# Reviewing a nanobody against a Bacillaceae potassium channel

The starting design is a 121-residue nanobody set against a voltage-gated potassium channel from Bacillaceae, possibly a single domain of it. Its CDR2 lies on a largely hydrophobic patch, while CDR1 and CDR3 meet the polar side chains of a neighboring helix and loop. All structures and binding outcomes here are computed by a model, and none is measured.

Target sequence: MNYTNQDHIIIIGWNKKSESAINELLKSNQKVEVVLIDTLERSPVDVSNERVHYIQGSPTEKETLYKANINKAKSVIVFSDDTIPDSSLRDAKTLNVAIVV

Starting nanobody: EVQLVESGGGTVQPGGSLRLSCEVSGTFFRITLIGWDRQAPGKQRELVATILLGDVLIYADSVKGRFAISRDKDKNTVYLEMNNLKPEDTAVYYCDVEDYNPRTDDPTDSWGQGTQVTVSS

Modelled complex:
Amino acid sequence: MNYTNQDHIIIIGWNKKSESAINELLKSNQKVEVVLIDTLERSPVDVSNERVHYIQGSPTEKETLYKANINKAKSVIVFSDDTIPDSSLRDAKTLNVAIVV
Amino acid sequence: EVQLVESGGGTVQPGGSLRLSCEVSGTFFRITLIGWDRQAPGKQRELVATILLGDVLIYADSVKGRFAISRDKDKNTVYLEMNNLKPEDTAVYYCDVEDYNPRTDDPTDSWGQGTQVTVSS
Repeated sequence: MNYTNQDHIIIIGWNKKSESAINELLKSNQKVEVVLIDTLERSPVDVSNERVHYIQGSPTEKETLYKANINKAKSVIVFSDDTIPDSSLRDAKTLNVAIVV
Repeated sequence: EVQLVESGGGTVQPGGSLRLSCEVSGTFFRITLIGWDRQAPGKQRELVATILLGDVLIYADSVKGRFAISRDKDKNTVYLEMNNLKPEDTAVYYCDVEDYNPRTDDPTDSWGQGTQVTVSS
């Protein structure tokens, strides 16, 4: 599913911080649209809200960024994965770099 | 149009370091993506590190903590510092740019010729 509007804010990563940030963005600006990128198979956000959109994919794949219409985005905000990357029972995970806009 | 010149590749031993440079020149509108891809023989081209919208850094999981992307706006140059190199990092590394023309709504991808990085004893 591709996002086709513009001047939106792309949020990379779903966690409690990004959930709060999305809610504050929607409250503070009645026109803003938000596109969330995460690898979760189902949207963690309520997509019946026409200002909130979900793209499943990895931000390291250019196709994911194109589905989120990166070229027309106002900004991108990356939230750190709060999963512990080196647990003894899971594959090692490295975090993507998080940048606050 | 954008012109890209990569440099800094070479042969190093495992654990070594290299610094790649990409000098960007020519005519462009809005650089929305700039960074490094790589392609090893027989493998798909993959993203290594990129700068989105001028300031958001994305790294492939395989290089995080070892590689660092940066840029020098004064020299129009993007760098990839590669540390603790491993044999699996052997590949041709390409500087990759997407220039977005808002008047025509056209993105344009450009790549350089590539620079070889070889990690072997």

Numbering runs sequentially along each chain and follows no antibody scheme.

In CDR1, Arg30 and Thr32 hydrogen-bond to the target's Asn71. In CDR2, Leu52, Leu53, Val56 and Ile58 cover target residues Pro59, Thr60, Leu65, Ile70, Ser75, Val76 and Val78. In CDR3, Asp96 and Asp105 form salt bridges with the target's Lys62 and Lys72, respectively. The binder's Glu98 hydrogen-bonds to target Tyr66 and Asn71, and its Tyr100 rests against target Asn71 and Lys72.

Every edit is to the nanobody, and each trial is compared with the working design, the best so far.

## 1. Asp96Gln and Asp109Met

With Asp96Gln and Asp109Met in CDR3, predicted affinity decreases. Asp96 pairs with the target's Lys62, whereas Asp109 only grazes target Tyr66. The variant cannot be placed reliably, so its contacts are unknown. Removing negative charge near the lysine is a plausible cause, and neither edit is kept.

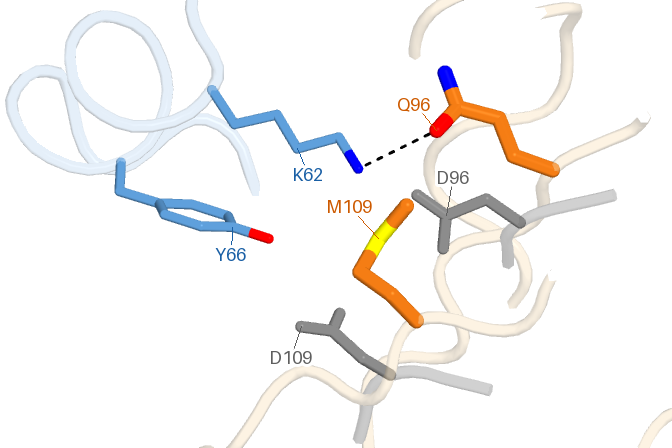
Asp96Gln and Asp109Met near target Lys62 and Tyr66, with old side chains gray, new ones orange and target residues blue. These views use one predicted model apiece and draw its polar contacts as dashes; the text goes by what most predictions agree on, which may be fewer bonds.

## 2. Val56Tyr and Tyr100Glu

The calculation disfavors Val56Tyr in CDR2 combined with Tyr100Glu in CDR3. Val56 sits against the target's Val76 and Val78, and Tyr100 against its Asn71 and Lys72. No dependable pose emerges. A bulky ring may crowd the valines, or glutamate may replace the tyrosine's flat surface poorly. Both edits are dropped.

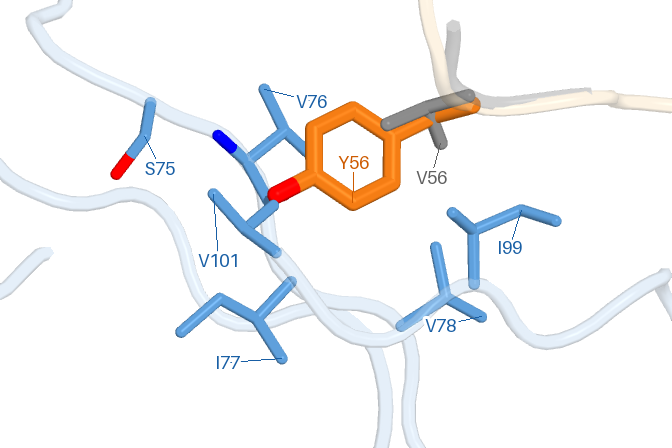
Val56Tyr near target Val76 and Val78, with the variant overlaid on the earlier pose.

## 3. Asp109Glu

Asp109Glu in CDR3 makes computed binding go up. The aspartate merely brushes the target's Tyr66, but the glutamate forms a salt bridge with target Lys62. One extra methylene apparently brings the same charge within reach of the lysine. Glu109 joins the working design.

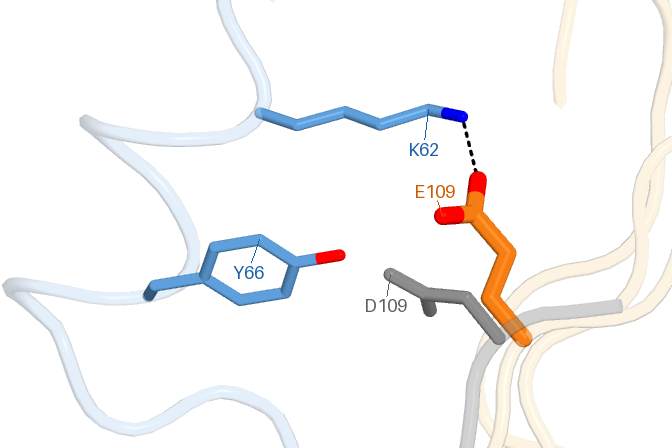
Asp109Glu beside target Lys62 and Tyr66.

## 4. Thr32Val and Glu98Arg

With Thr32Val in CDR1 and Glu98Arg in CDR3, the nanobody is expected to be a much stronger binder. Val32 gives up threonine's hydrogen bond to the target's Asn71, but still touches that residue and now reaches target Ile70, a good match for a nonpolar side chain. Arg98, like the glutamate, lies against target Tyr66 and hydrogen-bonds to Asn71, although the bond to Tyr66 is lost.

The binder's Glu109 now bonds to that tyrosine, and its Leu33 settles against target Lys62 and Tyr66. Closer packing may explain the gain, which cannot be assigned to either edit alone. Both are carried forward.

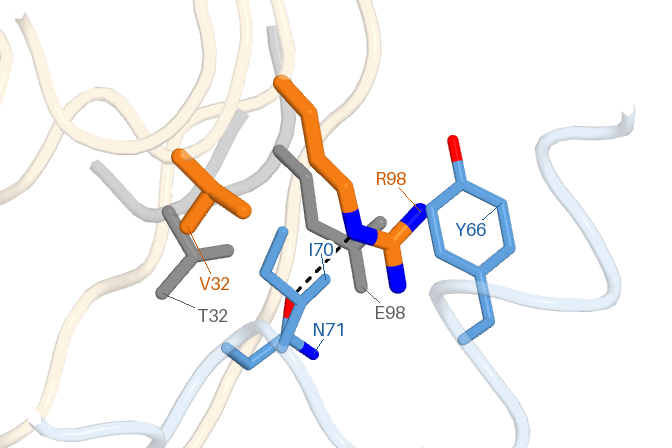
Thr32Val and Glu98Arg with target Tyr66, Ile70 and Asn71.

## 5. Pro107Ala

Pro107Ala in CDR3 leaves predicted affinity about the same. Proline and alanine each make only glancing contact with the target's Asn71, so the ring seems to add little. The working design keeps Pro107.

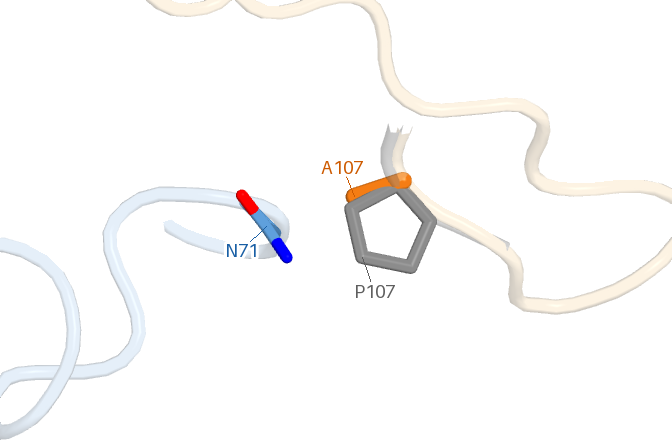
Pro107Ala near target Asn71.

## 6. Tyr100Arg

Computed binding goes down sharply with Tyr100Arg in CDR3. Arginine still lies against the target's Asn71 and Lys72, but puts a positive charge beside that lysine. The pose shifts, and the binder's Leu53 leaves target Ile70. New contacts elsewhere, including binder Val56 on target Val78, do not compensate. Charge repulsion and loss of the aromatic ring probably both contribute, and Tyr100 stays.

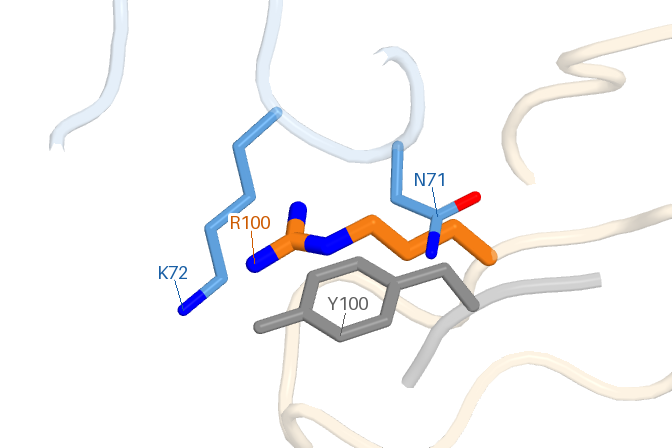
Tyr100Arg beside target Asn71 and Lys72.

## 7. Leu33Tyr and Leu53Tyr

Leu33Tyr in CDR1 and Leu53Tyr in CDR2 are together disfavored by the calculation. Tyr33 keeps the leucine's contacts with target Lys62 and Tyr66, adding a hydrogen bond to the latter. Tyr53 bonds to the backbone of target Ile70 and trades contact with Ser75 for Ala73.

However, the pose moves, and the binder's Leu52 comes away from target Leu65 and Ile70. The larger rings may win hydrogen bonds at the expense of neighboring hydrophobic packing. Both leucines remain.

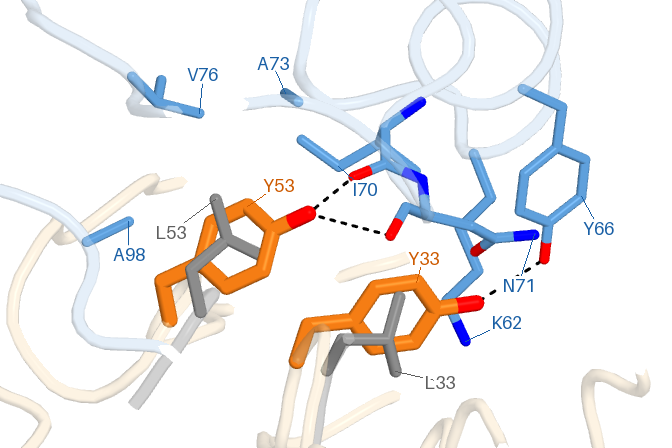
Leu33Tyr and Leu53Tyr among target Lys62, Tyr66, Ile70, Ala73 and Val76.

## 8. Asp55Tyr

After Asp55Tyr in CDR2, computed binding is essentially unchanged. The aspartate touches the target's Lys93. In a shifted pose, the tyrosine instead bonds to the backbone of target Val76 and rests on target Ala98 and Val100. The exchange appears to be an even one, and the edit is not adopted.

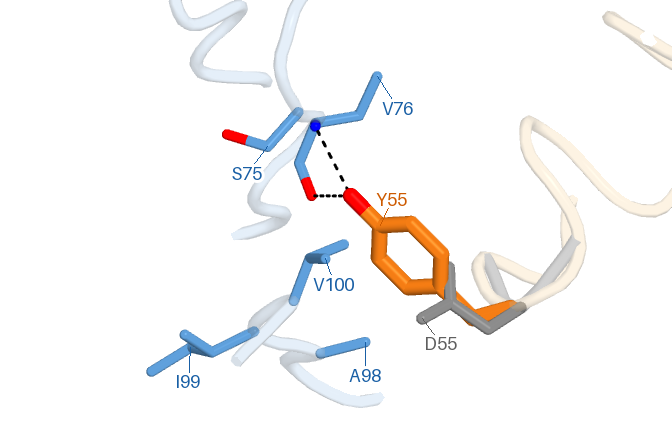
Asp55Tyr near target Val76, Ala98 and Val100, with the old binder overlaid on the new pose.

## 9. Ile58Tyr and Asp96Trp

Ile58Tyr in CDR2, paired with Asp96Trp in CDR3, brings a large decrease in predicted affinity. Ile58 rests on the target's Thr60, and Asp96 bridges to its Lys62. The model finds no trustworthy placement for the variant. Either large ring could crowd the interface, and tryptophan cannot supply the lost charge. Neither edit is retained.

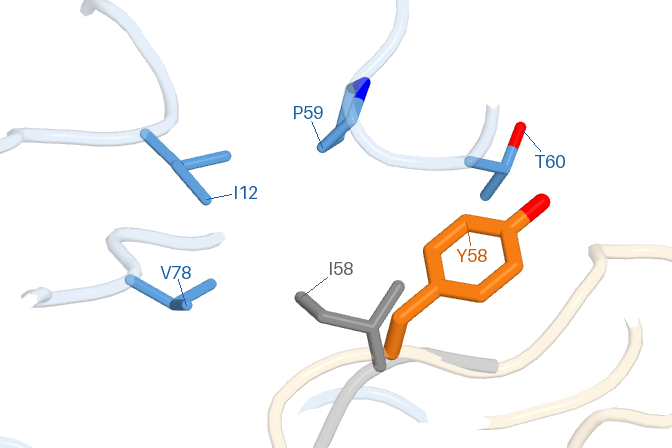
Ile58Tyr near target Pro59 and Thr60, with the variant overlaid on the earlier pose.

## 10. Leu53His and Tyr100Glu

The variant carrying Leu53His in CDR2 and Tyr100Glu in CDR3 is expected to be a much weaker binder. His53 acts much like the earlier tyrosine, bonding to the backbone of target Ile70 and touching Ala73 in place of Ser75. Glu100 forms a salt bridge with target Lys72 but loses contact with Asn71.

As the pose shifts, binder Arg30 loses its bond to the backbone of target Ala73, and binder Leu33 leaves target Tyr66. The new polar contacts seem unable to make up for the disturbed fit, so both edits are discarded.

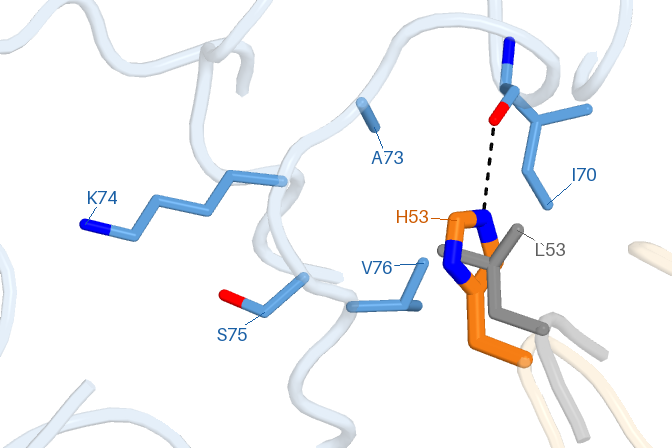
Leu53His with target Ile70, Ala73, Ser75 and Val76.

## 11. Ile58Glu

Ile58Glu in CDR2 is strongly disfavored by the calculation. Isoleucine lies against the target's Thr60, while the glutamate variant has no reliable pose. Burying a charge in these largely nonpolar surroundings is probably costly. Together with the tyrosine trial, this suggests a preference for a medium-sized aliphatic side chain. Ile58 stays.

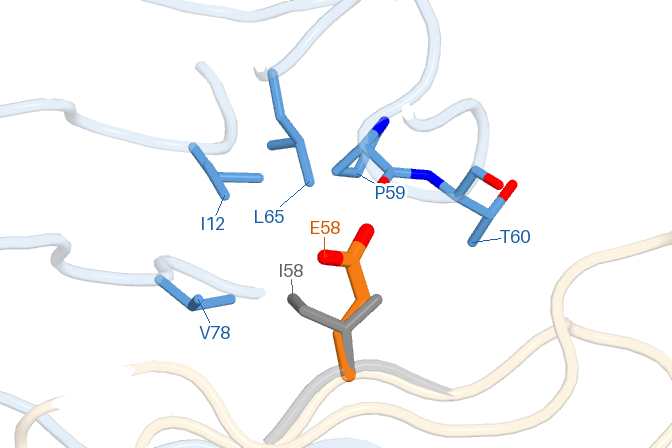
Ile58Glu near target Ile12, Pro59, Thr60, Leu65 and Val78, with the variant overlaid on the earlier pose.

## 12. Phe29His and Leu57Pro

Predicted affinity increases with Phe29His in CDR1 and Leu57Pro in CDR2. Position 29 has no lasting target contact before or after, and proline loses the leucine's faint touch on target Ala92. Elsewhere, binder Val56 gains contact with target Val78, and binder Arg98 hydrogen-bonds to target Tyr66. The effect seems indirect, perhaps through loop shape. Both edits enter the working design.

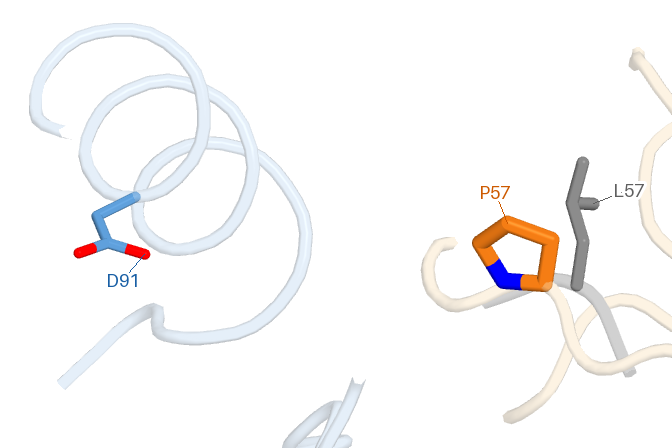
Leu57Pro near target Asp91.

## 13. Pro107Ala

On the updated working design, Pro107Ala again leaves computed binding about level. Either side chain only skims the target's Asn71, which supports a peripheral role for this CDR3 position. Proline is retained.

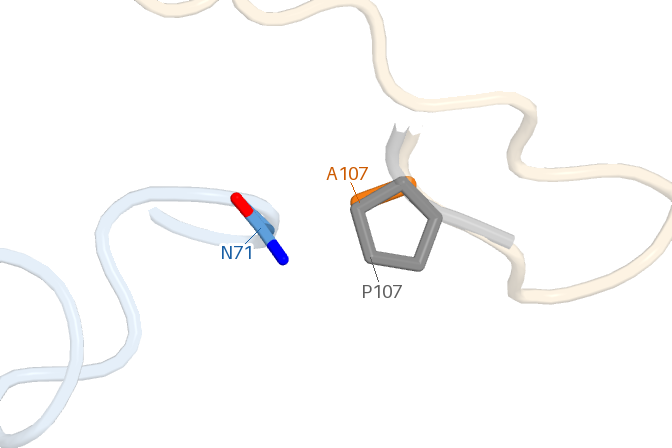
Pro107Ala beside target Asn71.

## 14. Arg30Gln, Leu33Gln and Arg98Asn

Combining Arg30Gln and Leu33Gln in CDR1 with Arg98Asn in CDR3 makes computed binding go down steeply. Arg30 bonds to the backbone at target Asn71 and Ala73, whereas Gln30 hardly reaches Asn71. Gln33 loses the leucine's packing on target Tyr66 and only brushes Lys62 and Leu65. Asn98 still bonds to target Asn71 but gives up Tyr66 entirely.

The binder's framework residue Leu47 also leaves target Lys62. Weaker holds on both the loop and the tyrosine probably add up, and none of the edits is kept.

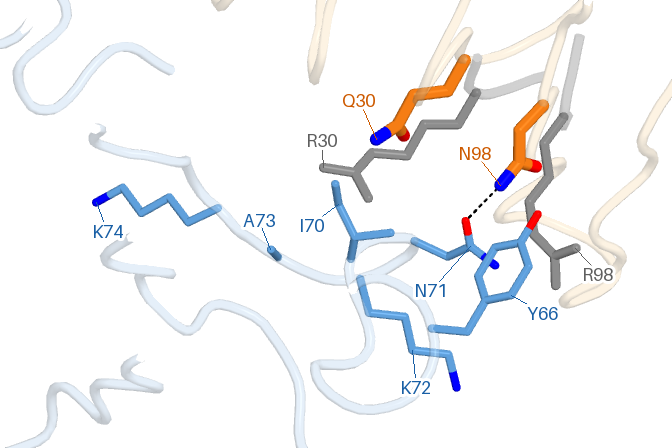
Arg30Gln and Arg98Asn with target Tyr66, Asn71 and Ala73.

## 15. Asp96Ser and Tyr100Ile

Asp96Ser with Tyr100Ile, both in CDR3, is expected to give a weaker binder. Serine cannot keep the salt bridge to the target's Lys62, and isoleucine touches target Asn71 but no longer Lys72. The binder's Glu109 also loses its bridge to Lys62, and its Val32 leaves target Ile70. Reduced contact with both lysines is a likely explanation. The working design is unchanged.

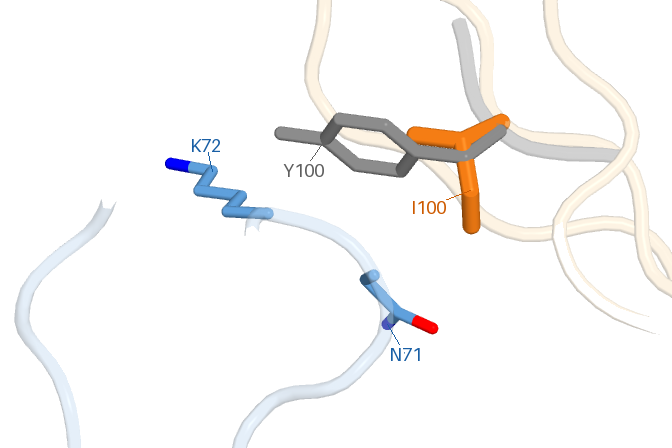
Tyr100Ile beside target Asn71 and Lys72.

## 16. Val32Met, Leu33Gln and Pro107Phe

For Val32Met and Leu33Gln in CDR1 plus Pro107Phe in CDR3, predicted affinity decreases greatly. Val32 fits against target Ile70 and Asn71, Leu33 lies on target Tyr66, and Pro107 is peripheral. The variant's pose is too uncertain to interpret. Added bulk or a more polar position 33 could be responsible, and all three edits are set aside.

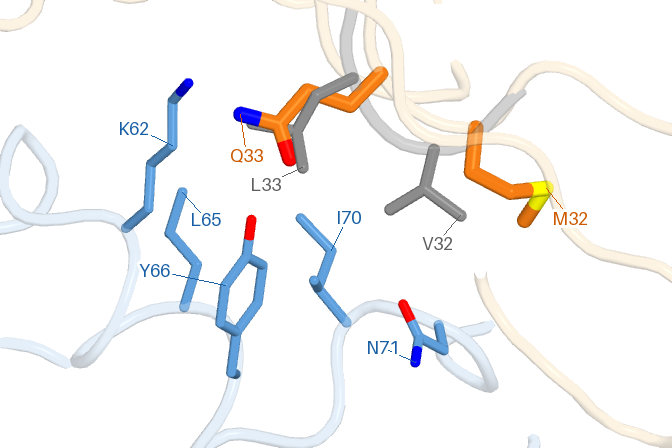
Val32Met and Leu33Gln near target Tyr66, Ile70 and Asn71, with the variant overlaid on the earlier pose.

## 17. Phe28Leu, Ile34Leu and Asp106Arg

The calculation favors Phe28Leu and Ile34Leu in CDR1 together with Asp106Arg in CDR3. None of these positions holds a consistent contact with the target, before or after, and the binder's Leu52 loses its contact with target Leu65. The contacts do not explain the gain. All three edits are carried forward.

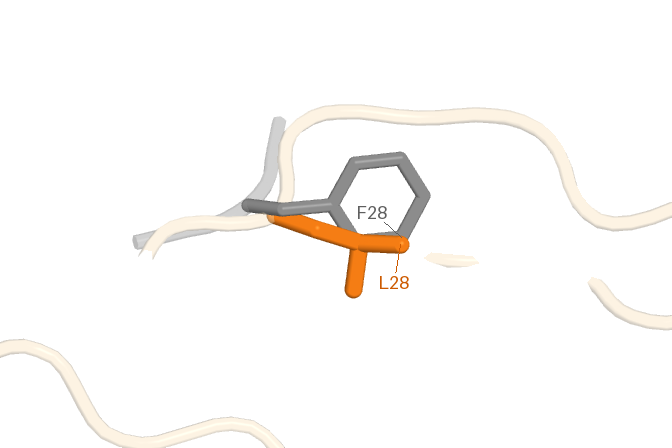
Phe28Leu, with no target residue near enough to be drawn.

## 18. Arg30Phe

With Arg30Phe in CDR1, computed binding goes far down. Arginine hydrogen-bonds to the backbone of target Asn71 and Ala73, which a phenyl ring cannot do, and the variant finds no convincing pose. Because this edit is made alone, it gives direct evidence that the arginine matters in the model. Arg30 stays.

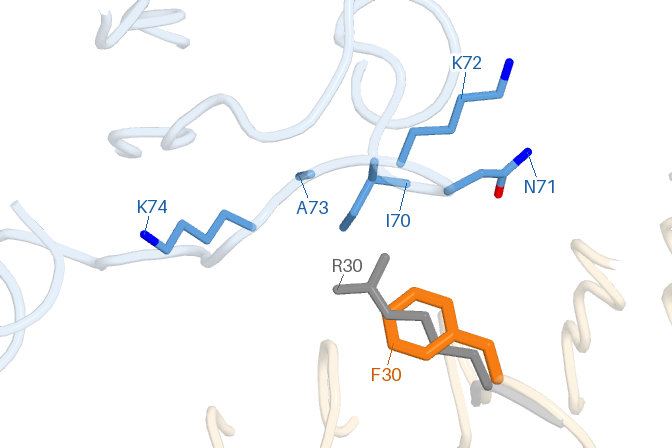
Arg30Phe near target Asn71 and Ala73, with the variant overlaid on the earlier pose.

## 19. Arg30Thr and Asp96Glu

Arg30Thr in CDR1 alongside Asp96Glu in CDR3 is heavily disfavored by the calculation, and no reliable pose results. Threonine is probably too short to replace arginine's bonds to the target backbone at Asn71 and Ala73. Glutamate preserves the charge that pairs with target Lys62, but its own effect cannot be separated here. Neither edit is adopted.

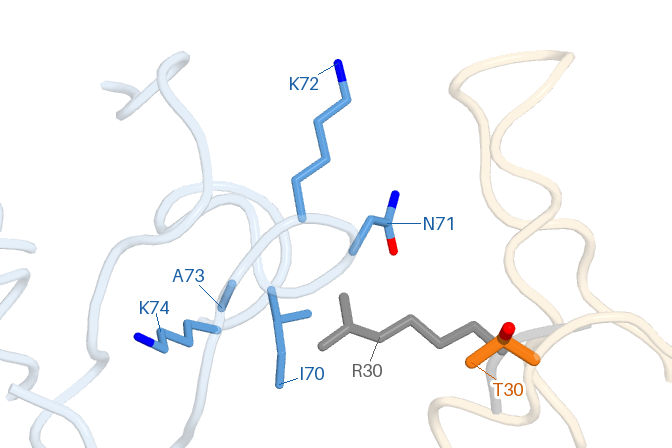
Arg30Thr near target Asn71 and Ala73, with the variant overlaid on the earlier pose.

## The final design

The best design is the one from trial 17, which has a confidently modelled interface and is expected to be a much stronger binder than the start. It carries Phe28Leu, Phe29His, Thr32Val, Ile34Leu, Leu57Pro, Glu98Arg, Asp106Arg and Asp109Glu.

Final nanobody: EVQLVESGGGTVQPGGSLRLSCEVSGTLHRIVLLGWDRQAPGKQRELVATILLGDVPIYADSVKGRFAISRDKDKNTVYLEMNNLKPEDTAVYYCDVRDYNPRTDRPTESWGQGTQVTVSS

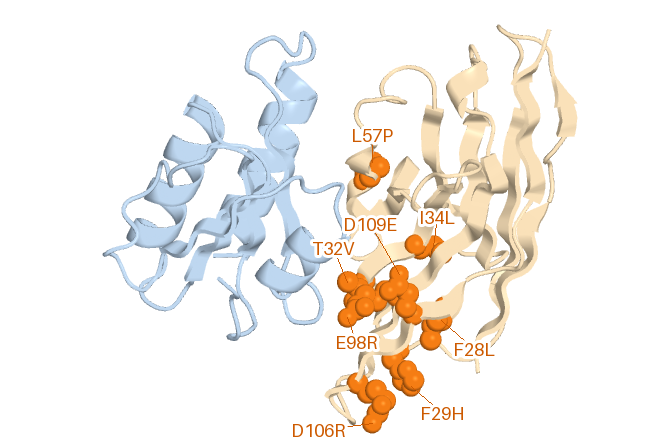
The final complex, with the target pale blue, the binder pale orange and side chains that differ from the start as orange spheres.

## What this target wants from a binder

Around the target's helix, the predictions favor acidic side chains facing Lys62. The binder supplies Asp96, Glu109 and framework Asp37, and glutamate's extra reach helps at position 109. Every replacement of Asp96 is disfavored, though always in company with another edit. Target Tyr66 is covered by binder Leu33 and Arg98.

At the target's loop from Ile70 to Ala73, the predictions favor a long hydrogen-bond donor, binder Arg30, reaching the backbone. Compact Val32 and Arg98 are favored as a pair beside target Asn71. Binder Tyr100 lies across target Asn71 and Lys72, and no charged or aliphatic replacement tried improves on it. Binder Asp105 provides the counter-charge to Lys72.

Along CDR2, the predictions favor medium-sized aliphatic side chains: Leu52, Leu53 and Val56 against target Ile70, Val76 and Val78, with isoleucine kept at position 58. They argue against a charge at binder position 58, a positive charge beside target Lys72, and, less directly, bulky rings in place of these aliphatic residues. Extra hydrogen bonds or salt bridges bring no predicted gain in these trials when they come with a shifted pose.